User: The target is phosphoglycerate mutase from Kribbella, possibly a single domain of it, and the binder is a 63-residue miniprotein.
Target sequence: MSDNASLFIRSGEPAGVVARWLCGALGLERAAGAGDGEVGLRGRAVTVDDGWLGFIVRPNGYADVDPGPEDVQAMDGYPVEVDIRFGGRDDDVLKAEGKAAFERVVAVRPDLAVLLCHNLSLLVAAYLPGVGIKYFGPGTTPDAQDEGTWGPWVRG
Starting binder: PVADVLKNPHFKTKVMYFARRANRDPSLSEEEKRERIAQYRQDLLDHMVHKNRVLYSILGLPD

In silico complex, binder last:
């Protein structure tokens, strides 16, 4: 089953500006096919010898603007969504590539809070400026049931 | 494609959360609740389908 990794970036920059520095940070190039208000990017996988990655940079389409306490999500306060897909079928490669992208973004933009999710259901990591990186245990969700775990690492 | 998103448990969970919120809003009639839930579901489906199609195109993958 093919999934996407996602970065959520707490940046007020437009998608085009974020895409531009992502190209430099991750060795990516612009790709055709994205819709209005978003940017498609393409590049080589970095954790395996052969493989391609596709990226979309866009406004966060998963954010809930006014959630009740039982409906809060980790990415609600992150305006930028970056979706990542690996061209092969190996989900472990996608996980490694998502982690590599997350870590590189943190290195290039240590001023920005960043989340890494694997598909919609797993919250893998969070970076909070001035605090550091947290790698969450397996099965951690970005949903309200785990807010006690991810809450200290998320900024609204 | 569309079938992959419809089978995705994460899509189903997100729709369920929104439906819960809409159903708790006392200012909405039953018809307004159904309309909002249906619209949210369609928008989320369109979002997830769009992302997959763009990413497949970027990577040269079949739909």
All structures and binding effects discussed here are computed, and none has been measured. Step 1 makes two mutations together, Y56I and L59A. What were those residues doing?

Reply: Both sit on the binder's third helix. Y56 packs against the target's R85, while L59 is buried among W52, L53, G54, R85 and G87. With the pair changed, predicted binding is weaker, so the working design stays as it was. I56 still rests on R85, but A59 makes only slight contact with R42, W52, G54 and G87. Alanine's small side chain probably fills this site poorly, though the two mutations came together and the loss can't be assigned to either.

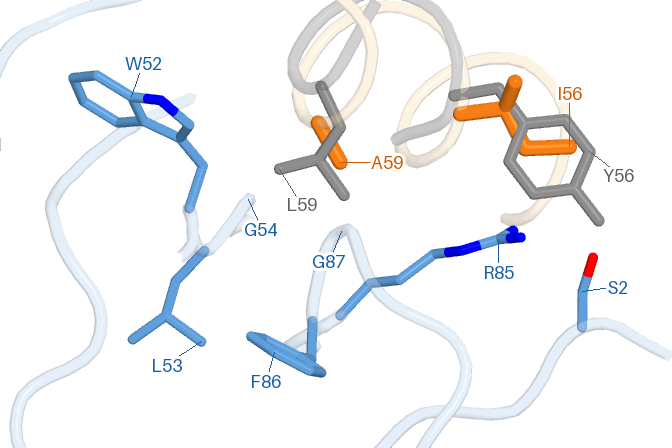
Close-up of Y56I and L59A near target residues W52, L53, G54, R85 and G87, with old side chains gray, new ones orange and the target's residues blue. The close-ups each come from a single predicted structure, whose polar contacts are dashed; the text counts only contacts that most of the models share.

User: Step 2 is L55E, on the same helix. What does L55 touch, and does a negative charge work there?

Reply: L55 lies against the target's G54, F55, I56 and R85, a mostly nonpolar patch with one positive charge. Predicted binding is weaker with glutamate, and the mutation is dropped. E55 does gain a salt bridge with R85 and a hydrogen bond to N4, but it loses G54 and F55 and sits close to D83, which is also negative. The likely reason is that a charge suits this greasy patch less well than leucine does, even with R85 nearby.

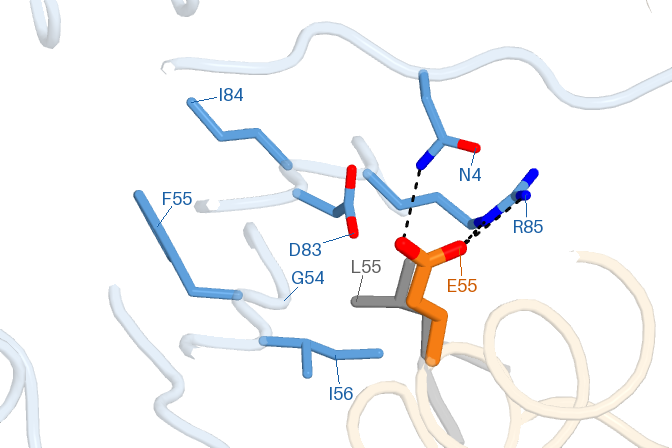
Close-up of L55E with target residues N4, G54, F55, I56, D83 and R85.

User: Step 3 is K51Y. What does the lysine contribute?

Reply: K51, in the middle of the third helix, forms salt bridges with the target's E81 and D83, hydrogen-bonds to Y62 and packs on I56 and D83. With tyrosine, predicted binding is much weaker, so K51 stays. Y51 is hardly idle: it packs on I56, R58, E81 and D83 and hydrogen-bonds to E81. Losing a positive charge beside two acids may be part of the cost, but the contacts don't fully explain so large a drop.

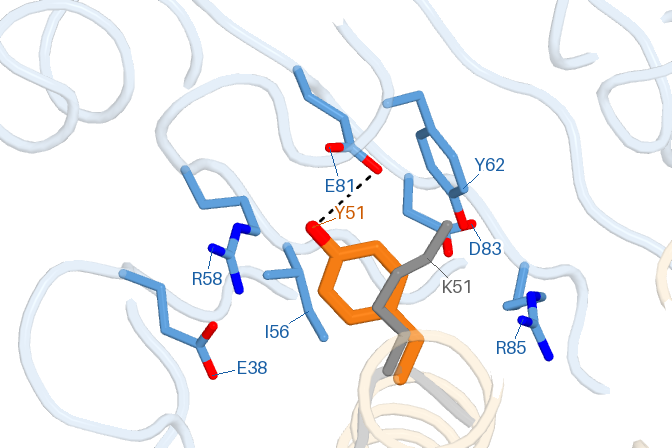
Close-up of K51Y with target residues I56, R58, Y62, E81 and D83.

User: Step 4 is I58W. What surrounds I58, and is there room for tryptophan?

Reply: I58 is near the end of the third helix, packed on the target's A31, G40 and R42. The larger side chain makes predicted binding much weaker, and the working design keeps isoleucine. The position of W58 is itself uncertain in the model, so no new contacts can be read from it. Its bulk may simply be too much for a site that holds isoleucine.

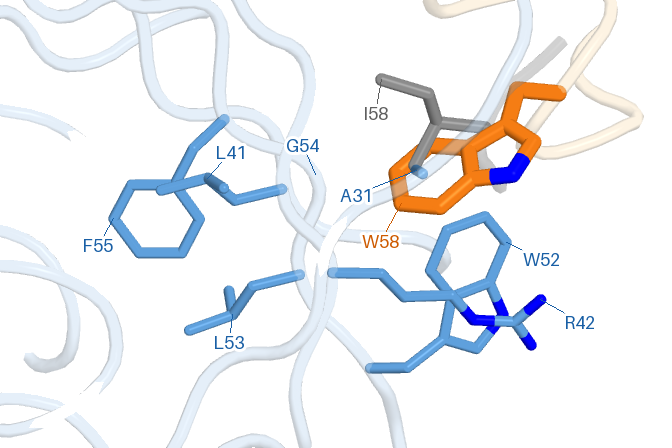
Close-up of I58W with target residues A31, R42, W52, G54 and F55.

User: Step 5 moves to the second helix with K14F. What does K14 hold on to?

Reply: K14 makes a salt bridge with the target's D143 and a hydrogen bond to Q73. Replacing it with phenylalanine gives weaker predicted binding, so the lysine remains. F14 packs on Y62 instead, while elsewhere H10 loses its hydrogen bond to S121 and R24 its salt bridge with E70. An uncharged ring can't replace the lysine's attraction to D143, which probably accounts for some of the loss.

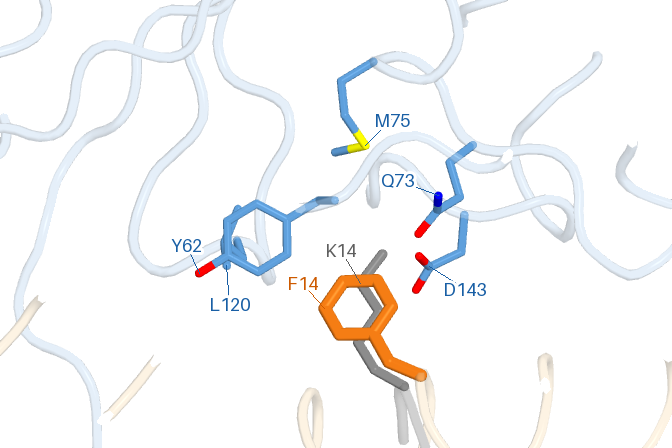
Close-up of K14F with target residues Y62, Q73, M75, L120 and D143.

User: Step 6 pairs H10F, on the second helix, with N52M, on the third. What are the old contacts?

Reply: H10 packs on the target's N119, L120 and S121 and hydrogen-bonds to N119 and S121. N52 hydrogen-bonds to N4 and R85. Despite giving up those hydrogen bonds, the pair has stronger predicted binding, and both mutations enter the working design. F10 now packs on Y62 and L120, M52 has no steady contact with the target, and R21 gains packing on D71. The new contact between aromatic F10 and Y62 is a plausible source of the gain, but the pair was not separated, so neither mutation can take the credit.

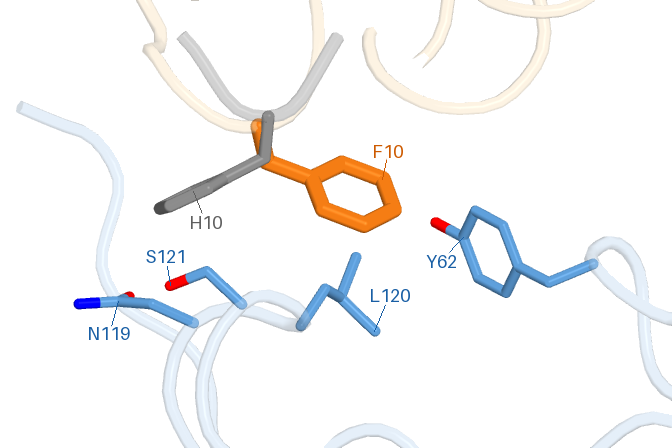
Close-up of H10F with target residues Y62, N119, L120 and S121.

User: Step 7 tests the new phenylalanine with F10L. Would any greasy side chain do?

Reply: F10 has Y62 and L120 to pack on. Leucine keeps the site nonpolar, yet predicted binding is weaker, and F10 stays. L10 reaches only L120. The smaller, non-aromatic side chain has lost its contact with the aromatic Y62, which likely explains the difference.

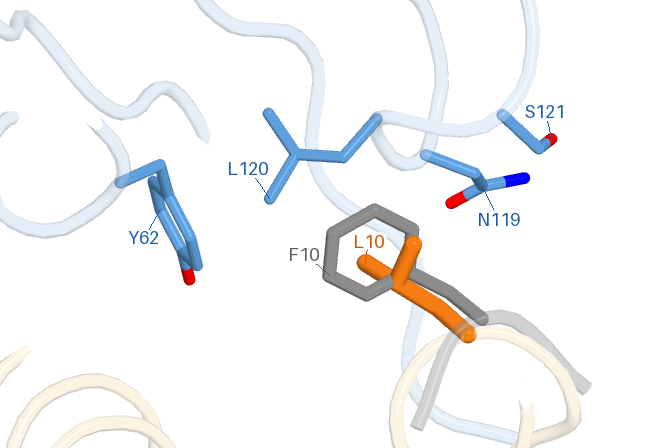
Close-up of F10L with target residues Y62, N119, L120 and S121.

User: Step 8 returns to position 58 with I58N, a polar side chain of more modest size than tryptophan. How does it fare?

Reply: The isoleucine still packs on A31, G40 and R42 of the target. Asparagine makes predicted binding much weaker, so I58 is retained. The model doesn't place N58 with confidence, so its contacts can't be described. Swapping a nonpolar side chain for a polar one is the likely problem.

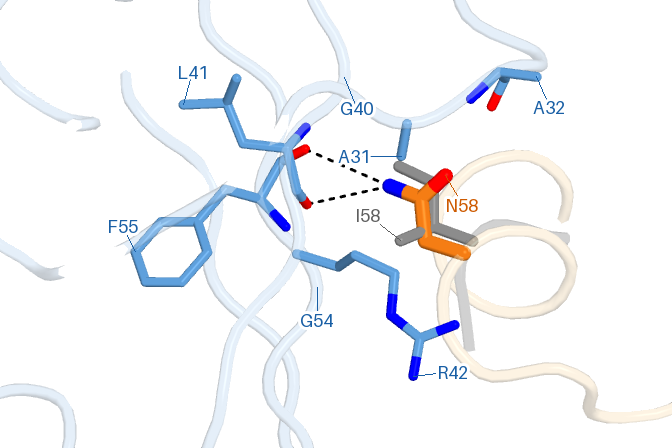
Close-up of I58N with target residues A31, G40, R42, G54 and F55.

User: Step 9 is L55Y. Position 55 gets a ring this time, not a charge. What changes?

Reply: L55 is still in contact with the target's G54, F55, I56 and R85. Tyrosine brings weaker predicted binding, and the working design is unchanged. Y55 keeps only R85, and its neighbors suffer too: Y56 loses R85, and L59 loses R85 and G87. The larger, partly polar side chain seems to fit this patch less well than leucine.

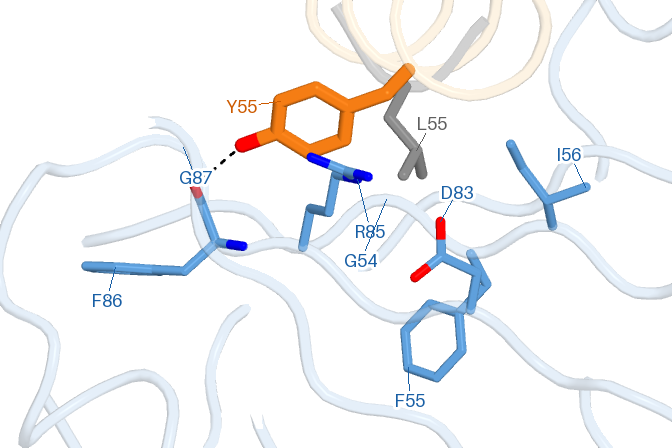
Close-up of L55Y with target residues G54, F55, I56, R85 and G87.

User: Step 10 is L59I, a swap between two nonpolar side chains of similar size. Is that harmless?

Reply: L59 has the wide set of contacts described in step 1: W52, L53, G54, R85 and G87. Even this mild mutation gives weaker predicted binding, so leucine stays. I59 keeps G54, R85 and G87 but misses W52 and L53, and V54 no longer packs on G33. Since polarity hasn't changed, the different shape of the side chain is the likelier cause.

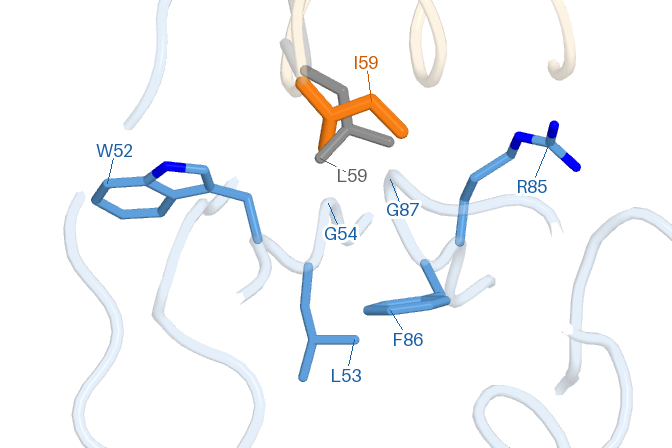
Close-up of L59I with target residues W52, L53, G54, R85 and G87.

User: Step 11 is H47F, early in the third helix. What is H47 next to?

Reply: It packs on the target's R58 and Y62. With phenylalanine, predicted binding is stronger, and H47F joins the working design. F47 covers R58, G61 and Y62, although L44 loses its own packing on Y62. A nonpolar aromatic ring probably suits the face of Y62 better than histidine does.

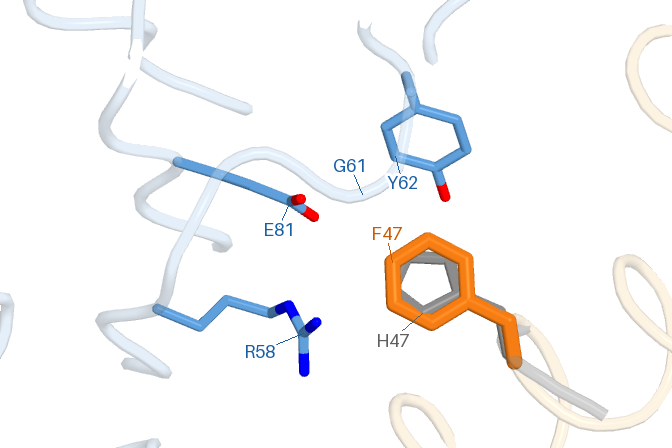
Close-up of H47F with target residues R58, G61, Y62 and E81.

User: Step 12 combines F10M and K14L, neighbors on the second helix. What is at stake?

Reply: F10 packs on Y62 and L120, while K14 bonds to Q73 and pairs with D143. Together the mutations make predicted binding weaker, and neither is kept. M10 packs on L120 and S121, L14 packs on Y62, and R21 loses both its hydrogen bond to the backbone of D66 and its packing on D71. The missing positive charge near D143 may well matter, but the two effects can't be separated here.

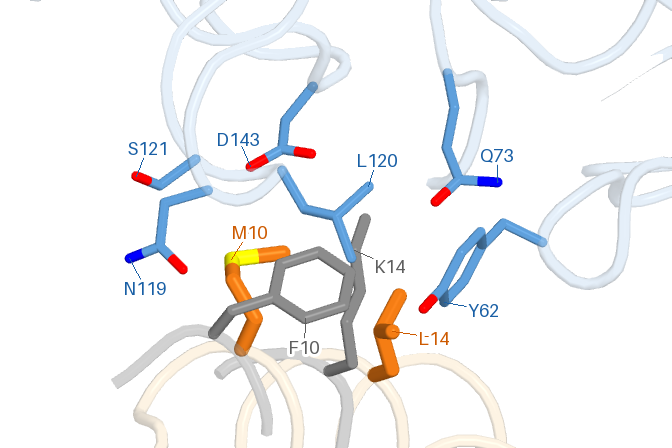
Close-up of F10M and K14L with target residues Y62, Q73, L120, S121 and D143.

User: Step 13 is K51W. Tyrosine was costly at 51, so what about tryptophan in the current design?

Reply: K51 still has its salt bridges with E81 and D83 and its hydrogen bond to Y62, and it packs on I56, Y62 and D83. This time predicted binding is essentially unchanged, and the working design keeps lysine. W51 gives up both salt bridges but keeps a hydrogen bond to Y62 and packs on N4, R58 and D83 of the target. Further away, the binder's D4 meets M1, P9 meets S121, and the N8 side chain hydrogen-bonds to the backbone of N119, while Y17 loses D143 and V54 loses G33. Those gains may offset the lost charge. Lysine's charge is therefore not strictly required, and its loss alone can't explain the tyrosine result.

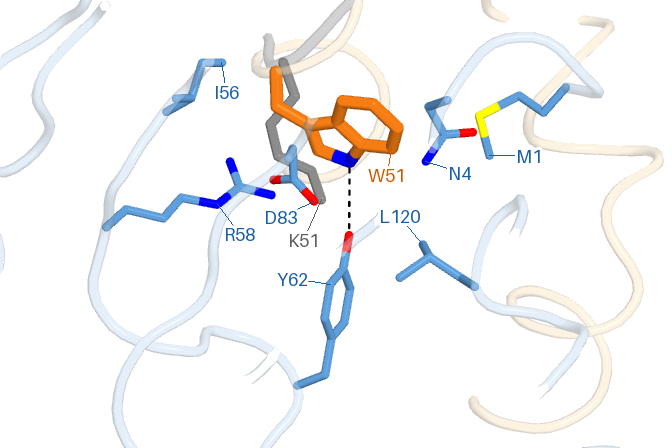
Close-up of K51W with target residues M1, N4, R58, Y62 and D83.

User: Step 14 is M52W. Can a bigger side chain make use of position 52?

Reply: M52 has no steady contact to lose. Tryptophan leaves predicted binding about level, so it isn't adopted. W52 packs on the target's N4, and N8 gains a hydrogen bond to N119. This spot seems to lie at the margin of the interface, where extra size brings little.

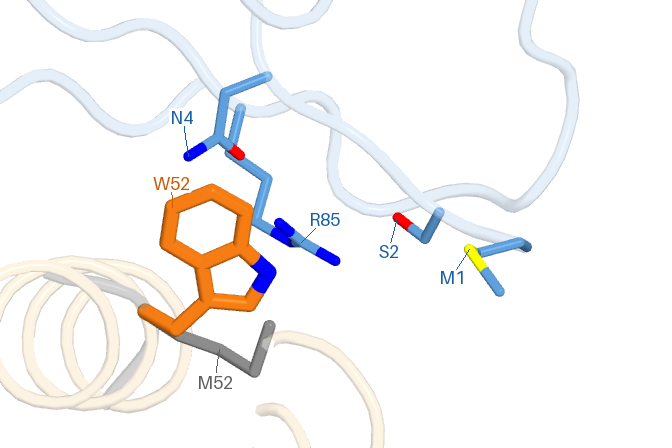
Close-up of M52W with target residues M1, S2, N4 and R85.

User: Step 15 is R24K, which keeps the positive charge at the far end of the second helix. Does the choice of residue matter?

Reply: R24 packs on E70 and forms salt bridges with E70 and D71. Lysine makes no real difference to predicted binding, and arginine stays in the working design. K24 keeps the E70 salt bridge but not the one with D71, and N8 again gains a hydrogen bond to N119. The retained positive charge probably explains why so little changes.

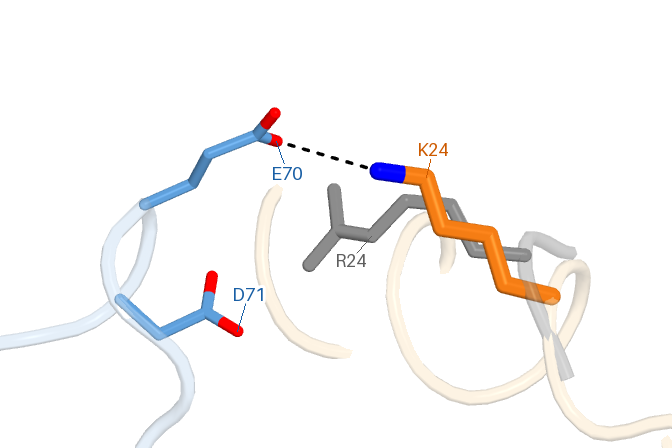
Close-up of R24K with target residues E70 and D71.

User: Step 16 is Y17N, a much smaller side chain in the middle of the second helix. What does Y17 do?

Reply: Its one listed contact is packing on the target's D143. With asparagine, predicted binding is stronger, and Y17N is carried forward. N17 packs on D71. Nearby, F10 adds M75, P9 packs on S121, and the N8 side chain hydrogen-bonds to the backbone of N119. Against that, R21 loses its bond to the backbone of D66, R24 its salt bridge with D71, and V54 its contact with G33. A small polar residue may suit this acidic edge better than a bulky ring, perhaps letting the helix settle differently.

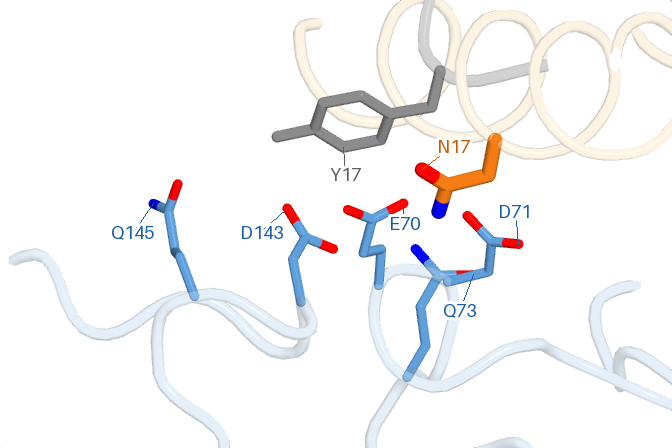
Close-up of Y17N with target residues E70, D71, Q73 and D143.

User: Where does the working design end up?

Reply: It carries H10F, N52M, H47F and Y17N, and it is the best design overall, with much stronger predicted binding than the start.
Final binder: PVADVLKNPFFKTKVMNFARRANRDPSLSEEEKRERIAQYRQDLLDFMVHKMRVLYSILGLPD

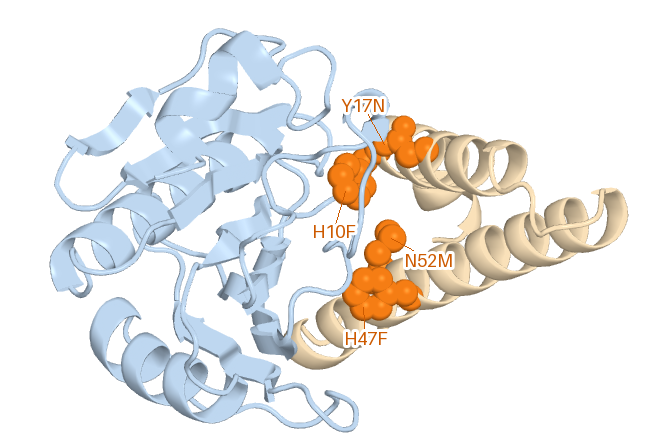
The whole final complex, target pale blue and binder pale orange, with the side chains that differ from the start as orange spheres.

User: So what does this target want from a binder?

Reply: The predictions favor a nonpolar end to the third helix. Leucine is best of those tried at 55 and 59, against G54 and its neighbors, and isoleucine at 58, against A31, G40 and R42. Charge or a tyrosine at 55, and either bulk or polarity at 58, are best avoided. At 59, even isoleucine costs something.

Around the target's Y62, they favor aromatic rings. Phenylalanine at 47 improves on histidine, and at 10 it beats leucine. Its advantage over histidine at 10 is less certain, because that mutation arrived with N52M.

Near the target's acids, positive charge is the safer choice. K14 faces D143, and both nonpolar replacements do worse, one of them alongside F10M. R24 can be lysine with little change. At 51, lysine is sound and tryptophan comparable, but tyrosine is much worse in the starting design. At 17, small, polar asparagine is favored over tyrosine. Position 52 matters less: methionine and tryptophan perform alike there.